The surface this binder covers is made mostly of loops, with short stretches of helix and strand, and it mixes hydrophobic side chains with several arginines and lysines. It belongs to our target, a prolyl-tRNA synthetase associated domain-containing protein from Streptococcus.

The target sequence is: MLYTSDIFTDKPDTFQSELQENVYHVLEELSISYQRVETAPVISMEDCKAIDEKLNMKMVKTLFLCNRQKTKFYLFVTEGEKTFETKAFSQALEIARVSFVPKELFEEMLQTKIGAATIFSALVDKENKIQVVLDSDILANDYYGCSDGTRTGYLKLKTDDVMRKFLTFAKHEPLIIEV

The starting design, a minibinder of 74 residues, is: MEKLTKEELKELVKKSPEFYNYIYAQQHGFPGEATEEQLYNFLASLYDEFDDRPEFIERIQETAKDNGFDLELF

Predicted structure:
């Protein structure tokens, strides 16, 4: 079973990355309350379920997508257990079928690694090159579970705080789709 | 147009497991290694999204090239 820490409500003593540090600083700046755990590196869906059980939440799935020309980028948030289909996503936005963003570009644009994608990467998108897209299903949940930008730190937040406080601060107005 | 068979999809996974694990990880949002069964189920689901075999092959080859994989086909 995956190692998980006790639940904390304050920021870590040290940070693994600049993104992780920025996440906790913005949460403090915006007075957004959270619960978090520290974990061994997450490598499976079973690991995600252990975290969900510890924090009593449902972790979202966050996908980074682009058009074939790699000139339009989408950060899509959906429910973790929901099957993602590129055709359905693209049809809902009325765009050509999307691709997954290549690794080097993914890491450059989101300032994190595959497996640690997070809505908080909107903080580093200063030129607003990334369109945040939300599955309407996640808006029905009172709580939002996600990575803190690492593979070893996970957050439980109020959905309204993410959608109304954080995305406004990050100047990323979301598109909401049904898939 | 002739559809890829279950056996052909399994062979694709077996010939290039590192590539299919990579795109599996992207779609599932974690860096771990998937089992061959997970990779097969994932690839089968992805293939079902395409109208024809040539389009599917073109897109997976393009993805592999973009990510520096030398994709081995049939």
């Amino acid at each position: 079973m995956l190692y998980t820490s006790d639940i904390f409500t304050d920021k870590p003593d040290t940070f693994q990355s600049e993104l992780q540090e920025n996440v906790y600083h913005v949460l403090e700046e915006l007075s957004i309350s959270y619960q978090r755990v520290e974990t061994a590196p997450v490598i499976s869906m079973e690991d995600c379920k252990a975290i969900d059980e510890k924090l009593n939440m449902k972790m979202v799935k966050t996908l980074f997508l682009c058009n074939r020309q790699k000139t339009k980028f989408y950060l899509f948030v959906t429910e973790g257990e929901k099957t993602f289909e590129t055709k359905a996503f693209s049809q809902a936005l009325e765009i050509a079928r999307v691709s997954f963003v290549p690794k080097e570009l993914f890491e450059e644009m989101l300032q994190t690694k595959i497996g640690a994608a997070t809505i908080f990467s909107a903080l580093v998108d200063k030129e607003n090159k990334i369109q945040v897209v939300l599955d309407s299903d996640i808006l029905a949940n009172d709580y939002y579970g996600c990575s803190d930008g690492t593979r070893t730190g996970y957050l439980k937040l109020k959905t309204d705080d993410v959608m109304r406080k954080f995305l406004t601060f990050a100047k990323h107005e979301p598109l909401i789709i049904e898939v | 147009m002739e559809k890829l068979t279950k056996e052909e999809l399994k062979e694709l996974v077996k010939k290039s497991p590192e590539f299919y694990n990579y795109i599996y990880a992207q779609q599932h949002g974690f860096p771990g290694e998937a089992t061959e069964e997970q990779l097969y189920n994932f690839l089968a689901s992805l293939y079902d999204e395409f109208d024809d075999r040539p389009e599917f092959i073109e897109r997976i080859q393009e993805t592999a090239k973009d990510n520096g994989f030398d994709l081995e086909l049939f």

Every structure and outcome here comes from computation, with nothing measured. Each mutant of the binder is built on the incumbent, the best design so far, and compared with it. Its mutations carry forward only if it becomes the new incumbent.

What happens with G29L, at a loop glycine that only grazes target Gly115? Predicted affinity falls sharply. The mutant cannot be placed on the target with confidence, so there are no new contacts to read. Perhaps the loop cannot accommodate leucine's branched, hydrophobic side chain.

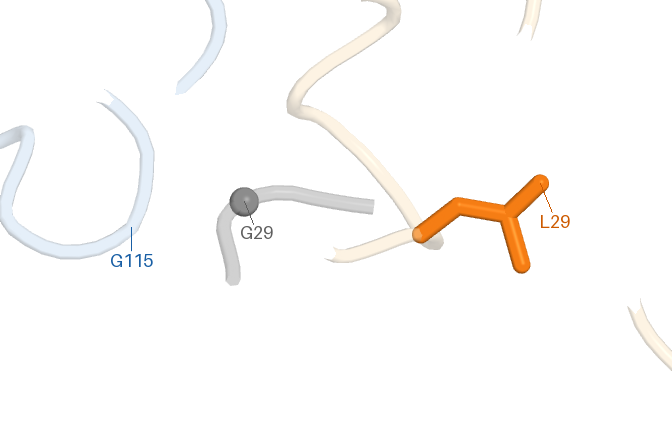
G29L is laid onto the earlier design's pose near target Gly115, with the old residue gray, the new side chain orange and the target blue. Each close-up shows one of several predicted models, with close polar atoms joined by dashes; the text follows the consensus of the predictions, so the two can differ.

Now what about G29E, F30H and R59Y together, given that the binder's Phe30 rests on target Ile43, Ser44 and Met45, while its Arg59, in helix 4, hydrogen-bonds to target Arg97 and Ser99 and lies against target Arg68? Predicted affinity hardly moves. Binder Glu29 reaches target Met59, so glycine is not indispensable, at least in this combination. The binder's His30 adds target Val42 to the old contacts, and its Tyr59 lies on target Arg97 and bonds to the backbone of neighboring Val98. Gains and losses may be cancelling.

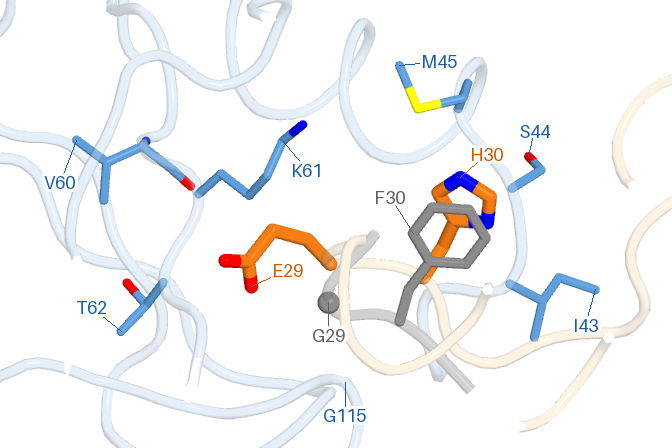
F30H and G29E are shown with target Ile43, Ser44, Met45 and Gly115.

The binder's Gln27, in helix 2, touches target Phe84 and bonds to its backbone, while its Glu62 forms a salt bridge with target Arg68. What do we expect from Q27N, R59W and E62D? They are predicted to strengthen binding greatly, and this mutant becomes the incumbent. The shorter Asn27 and Asp62 preserve those interactions, and the binder's Trp59, Asn27 and Ile23 all gain contact with target Phe100. The tryptophan also lies against target Arg97 and bonds to the backbone of Val98 beside it. Covering a phenylalanine and removing a positive charge near two target arginines plausibly help, though no single mutation can take the credit.

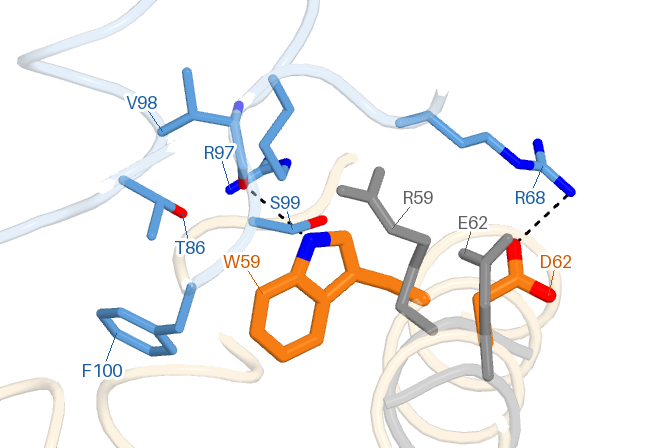
R59W and E62D appear with target Arg68, Arg97, Val98 and Phe100.

How does Y22K fare, when the helix 2 tyrosine touches target Lys103 and Ile114 and bonds to the Lys103 backbone? It is predicted to be harmful. The new lysine only brushes target Lys103, and binder Asn67 loses its hold on target Pro102 and Lys103. Lost packing and repulsion between the lysines are both reasonable explanations.

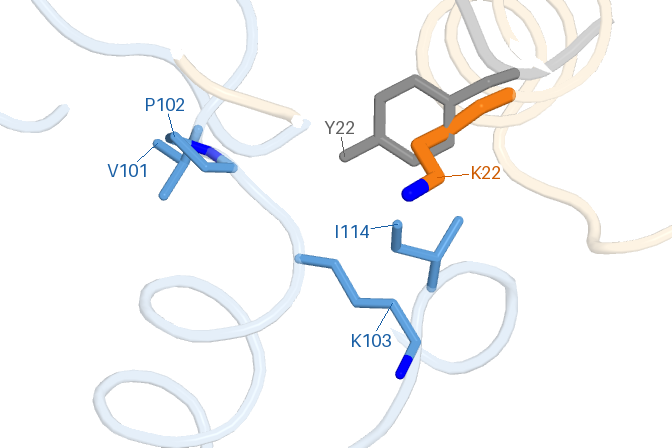
Y22K is shown beside target Pro102, Lys103 and Ile114.

What does one added hydroxyl do in F50Y, where the loop phenylalanine leans on target Arg97? Predicted affinity drops steeply. Yet the tyrosine keeps that packing and adds a hydrogen bond to the same arginine, so the contacts do not explain the loss.

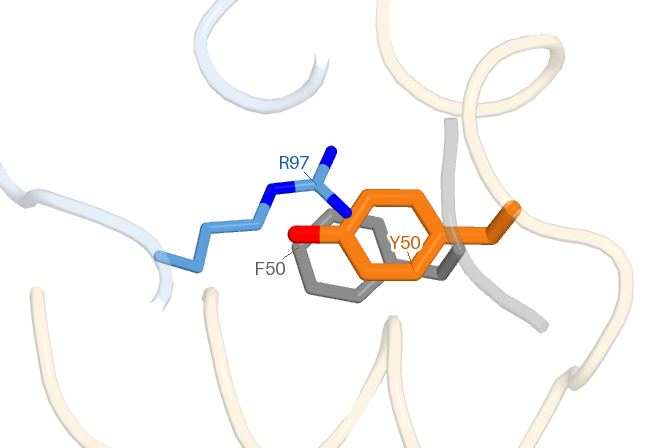
F50Y is shown with target Arg97.

And if both loop phenylalanines change, with F30Y over target Ser44 and Met45 and F50Q beside target Arg97? The pair is predicted to weaken binding severely. Binder Tyr30 keeps the same partners, but Gln50 makes no lasting contact, and binder Glu49 loses its salt bridge and hydrogen bond to target Arg97. Suspicion falls on position 50, although the two mutations are not separated.

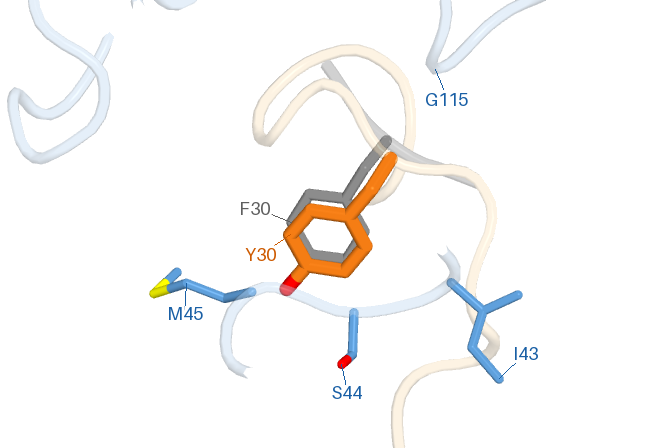
F30Y appears with target Ile43, Ser44 and Met45.

Binder Glu49, in helix 3, pairs with target Arg97 and hydrogen-bonds to target Thr86 and the Lys87 backbone, while sitting near the like charge of target Glu85. What follows from E49Y? A large fall in predicted affinity follows. The tyrosine bonds to target Glu85 but gives up the salt bridge and the bonds to target Thr86 and Lys87. That network is apparently worth more than relief from the repulsion.

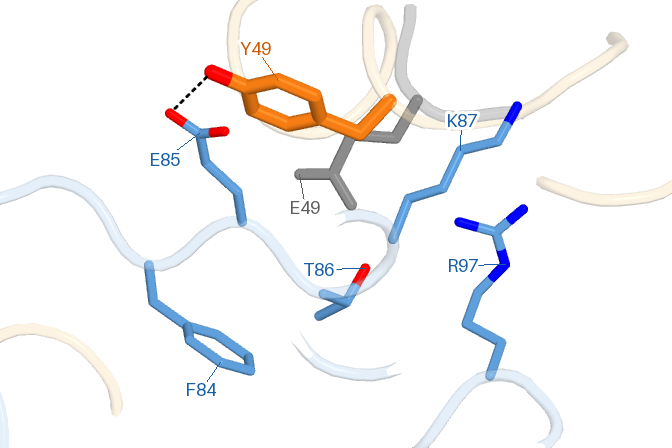
E49Y is shown among target Glu85, Thr86, Lys87 and Arg97.

What of F30I with P31A, where the phenylalanine covers target Ser44 and Met45 and the proline meets target Arg151? Predicted affinity rises, and both mutations join the incumbent. The smaller residues keep the same partners, so the contacts offer no clear reason. The loop may settle more easily, and position 30 seems not to need an aromatic ring.

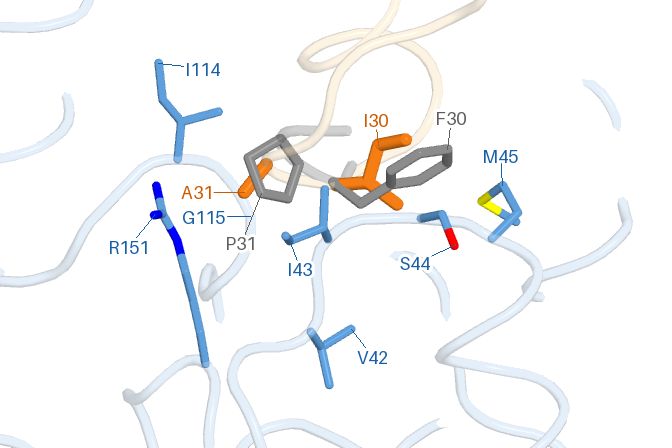
F30I and P31A are shown with target Ser44, Met45 and Arg151.

Binder Thr63, in helix 4, has no consistent contact with the target, so what does T63Q do? It is predicted to be helpful, and this mutant takes over as incumbent. The glutamine lies against target Ser99 and bonds to the backbone of target Phe100, while binder Gln26 picks up target Phe106. The longer side chain probably spans a gap that threonine cannot.

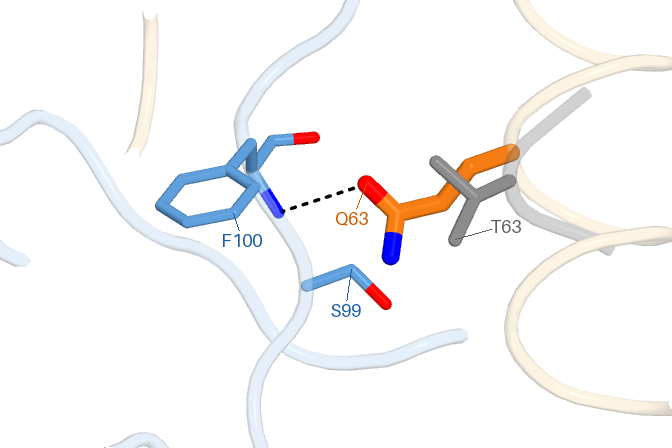
T63Q appears beside target Ser99 and Phe100.

What comes of pairing Y22L, at a tyrosine now resting on target Ile114, with A34Y, at a loop alanine with no regular partner? The combination is predicted to be harmless, with no gain. The leucine keeps target Ile114, and the new tyrosine only skims target Ile43. Elsewhere, contacts come and go, perhaps offsetting one another.

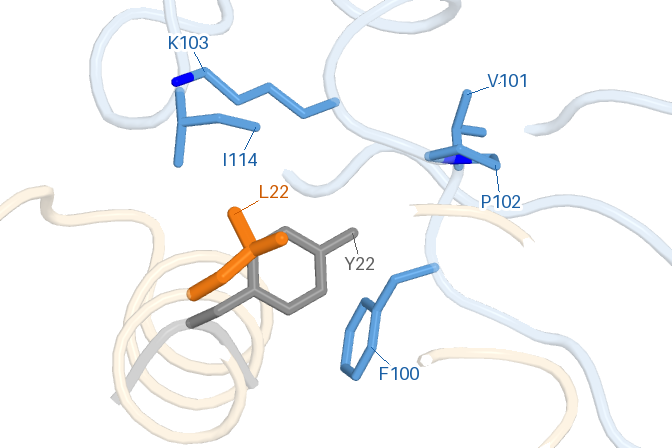
Y22L is shown with target Phe100, Lys103 and Ile114.

The binder's Met1 has no stable contact, its His28 lightly touches target Met45, Lys61 and Leu63, and its Asp66 sits on target Pro102 and pairs with target Lys70. Where do M1G, H28I and D66A leave us? Predicted binding stays about level. The glycine and isoleucine engage little or nothing, and the alanine keeps target Pro102 but loses the salt bridge. That bridge looks dispensable, though renewed contacts between binder Tyr22 and target Lys103 may compensate.

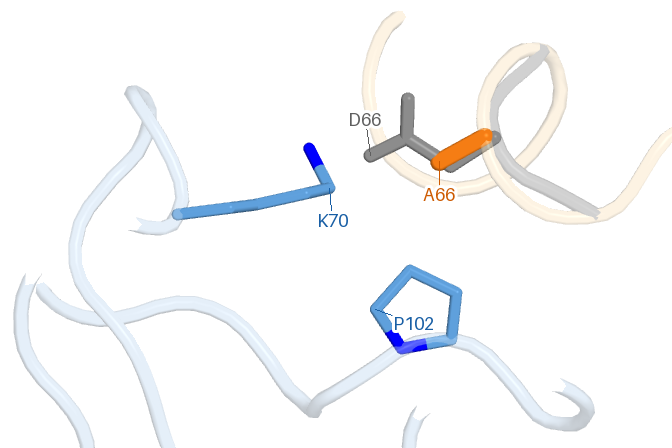
D66A is shown near target Lys70 and Pro102.

One place along helix 4, what does N67H do, given that the asparagine touches target Pro102 and bonds to the backbone of target Lys103? The mutation is predicted to weaken binding. Histidine retains the packing but not the hydrogen bond, which suggests that the small amide has the geometry this stretch of backbone needs.

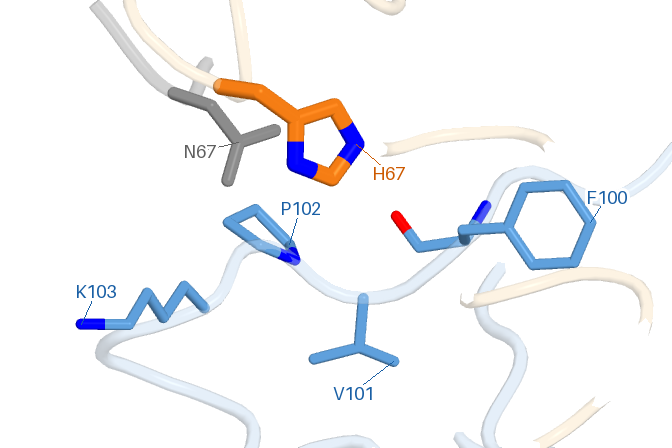
N67H appears with target Val101, Pro102 and Lys103.

Suppose E49V and F50M replace the glutamate bonded to target Thr86, Lys87 and Arg97 and the ring lying on that arginine: what then? Predicted affinity plunges. The valine touches only target Glu85, the methionine scarcely reaches target Lys87, and binder Asp51 loses its salt bridge to that lysine. The binder's Glu58 and Asp62 now pair with target Arg97, but they seem poor substitutes for the lost arrangement.

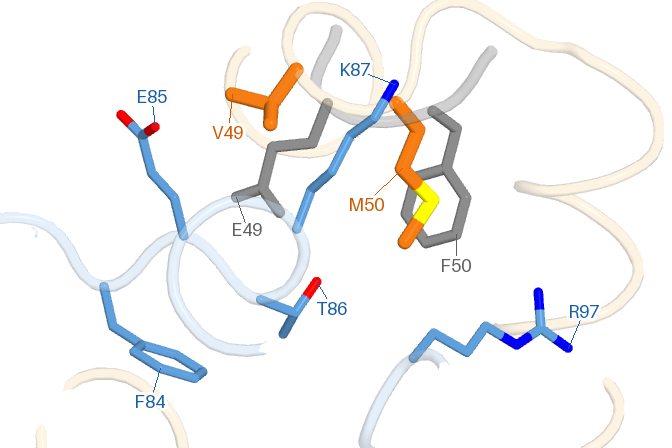
E49V and F50M are shown with target Glu85, Thr86, Lys87 and Arg97.

How does Y22L behave alone, replacing the tyrosine on target Ile114? Predicted affinity is essentially unchanged. This time the leucine settles against target Lys103. Set beside Y22K, this suggests that the position accepts an uncharged, bulky side chain with or without a ring.

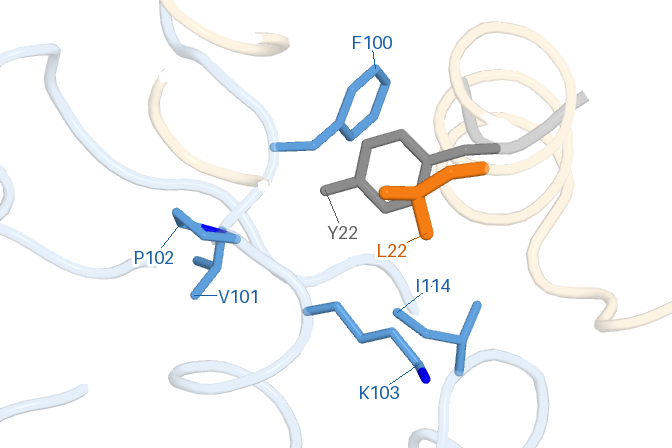
Y22L appears near target Pro102, Lys103 and Ile114.

What about W59Y with D66E, where the tryptophan spans target Arg97 and Phe100 and the aspartate meets target Lys70 and Pro102? Together they are predicted to be harmful. The tyrosine keeps target Arg97 and the Val98 backbone bond and adds Ser99, but both it and binder Ile23 lose target Phe100. The glutamate keeps its salt bridge and leaves target Pro102. Reduced cover of target Phe100 is a likely cause, though neither mutation is tested alone.

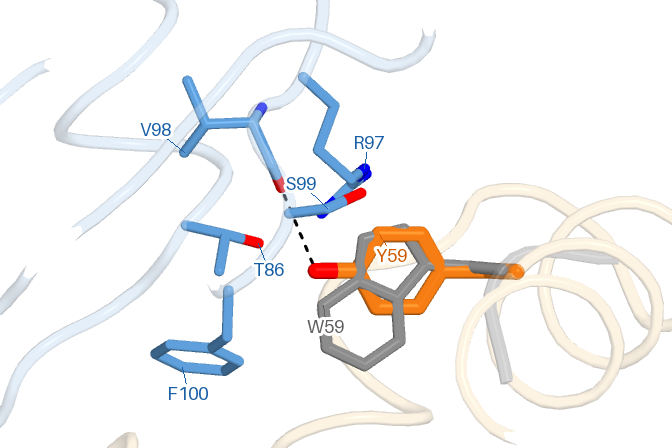
W59Y is shown with target Arg97, Val98, Ser99 and Phe100.

The best design overall carries Q27N, F30I, P31A, R59W, E62D and T63Q. Its interface is modelled with confidence, and it is predicted to bind far more strongly than the start.

Its sequence is: MEKLTKEELKELVKKSPEFYNYIYAQNHGIAGEATEEQLYNFLASLYDEFDDRPEFIEWIQDQAKDNGFDLELF

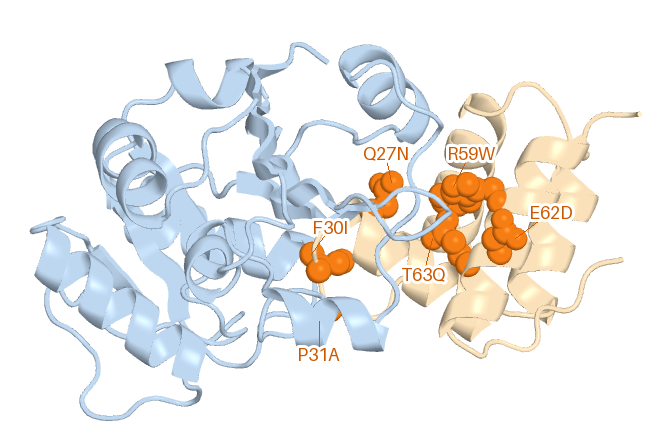
The whole final complex shows the target in pale blue and the binder in pale orange, with side chains that differ from the start as orange spheres.

So what does this target want from a binder? The predictions favor close packing around target Arg97 and Phe100. In the binder, tryptophan at 59 touches both, while Ile23, Gln26 and Asn27 help enclose the phenylalanine. They also favor glutamate at binder position 49, for its salt bridge and hydrogen bonds, with phenylalanine beside it at 50. Every mutant that alters either loses a great deal of predicted affinity.

The target's exposed backbone appears to suit amide side chains of matching length, notably the binder's Gln63 and Asn67, with its Gln26 and Asn27 making similar bonds. Acidic binder residues face target Arg68, Lys70 and Lys87, though the bridge from position 66 seems optional. There is more freedom at binder position 22, where tyrosine or leucine serves, and in the loop, where isoleucine at 30 and alanine at 31 are favored as a pair. The predictions argue against leucine at 29, lysine at 22 and histidine at 67, and against assuming that an extra hydrogen bond, such as tyrosine makes at 50, must be a gain.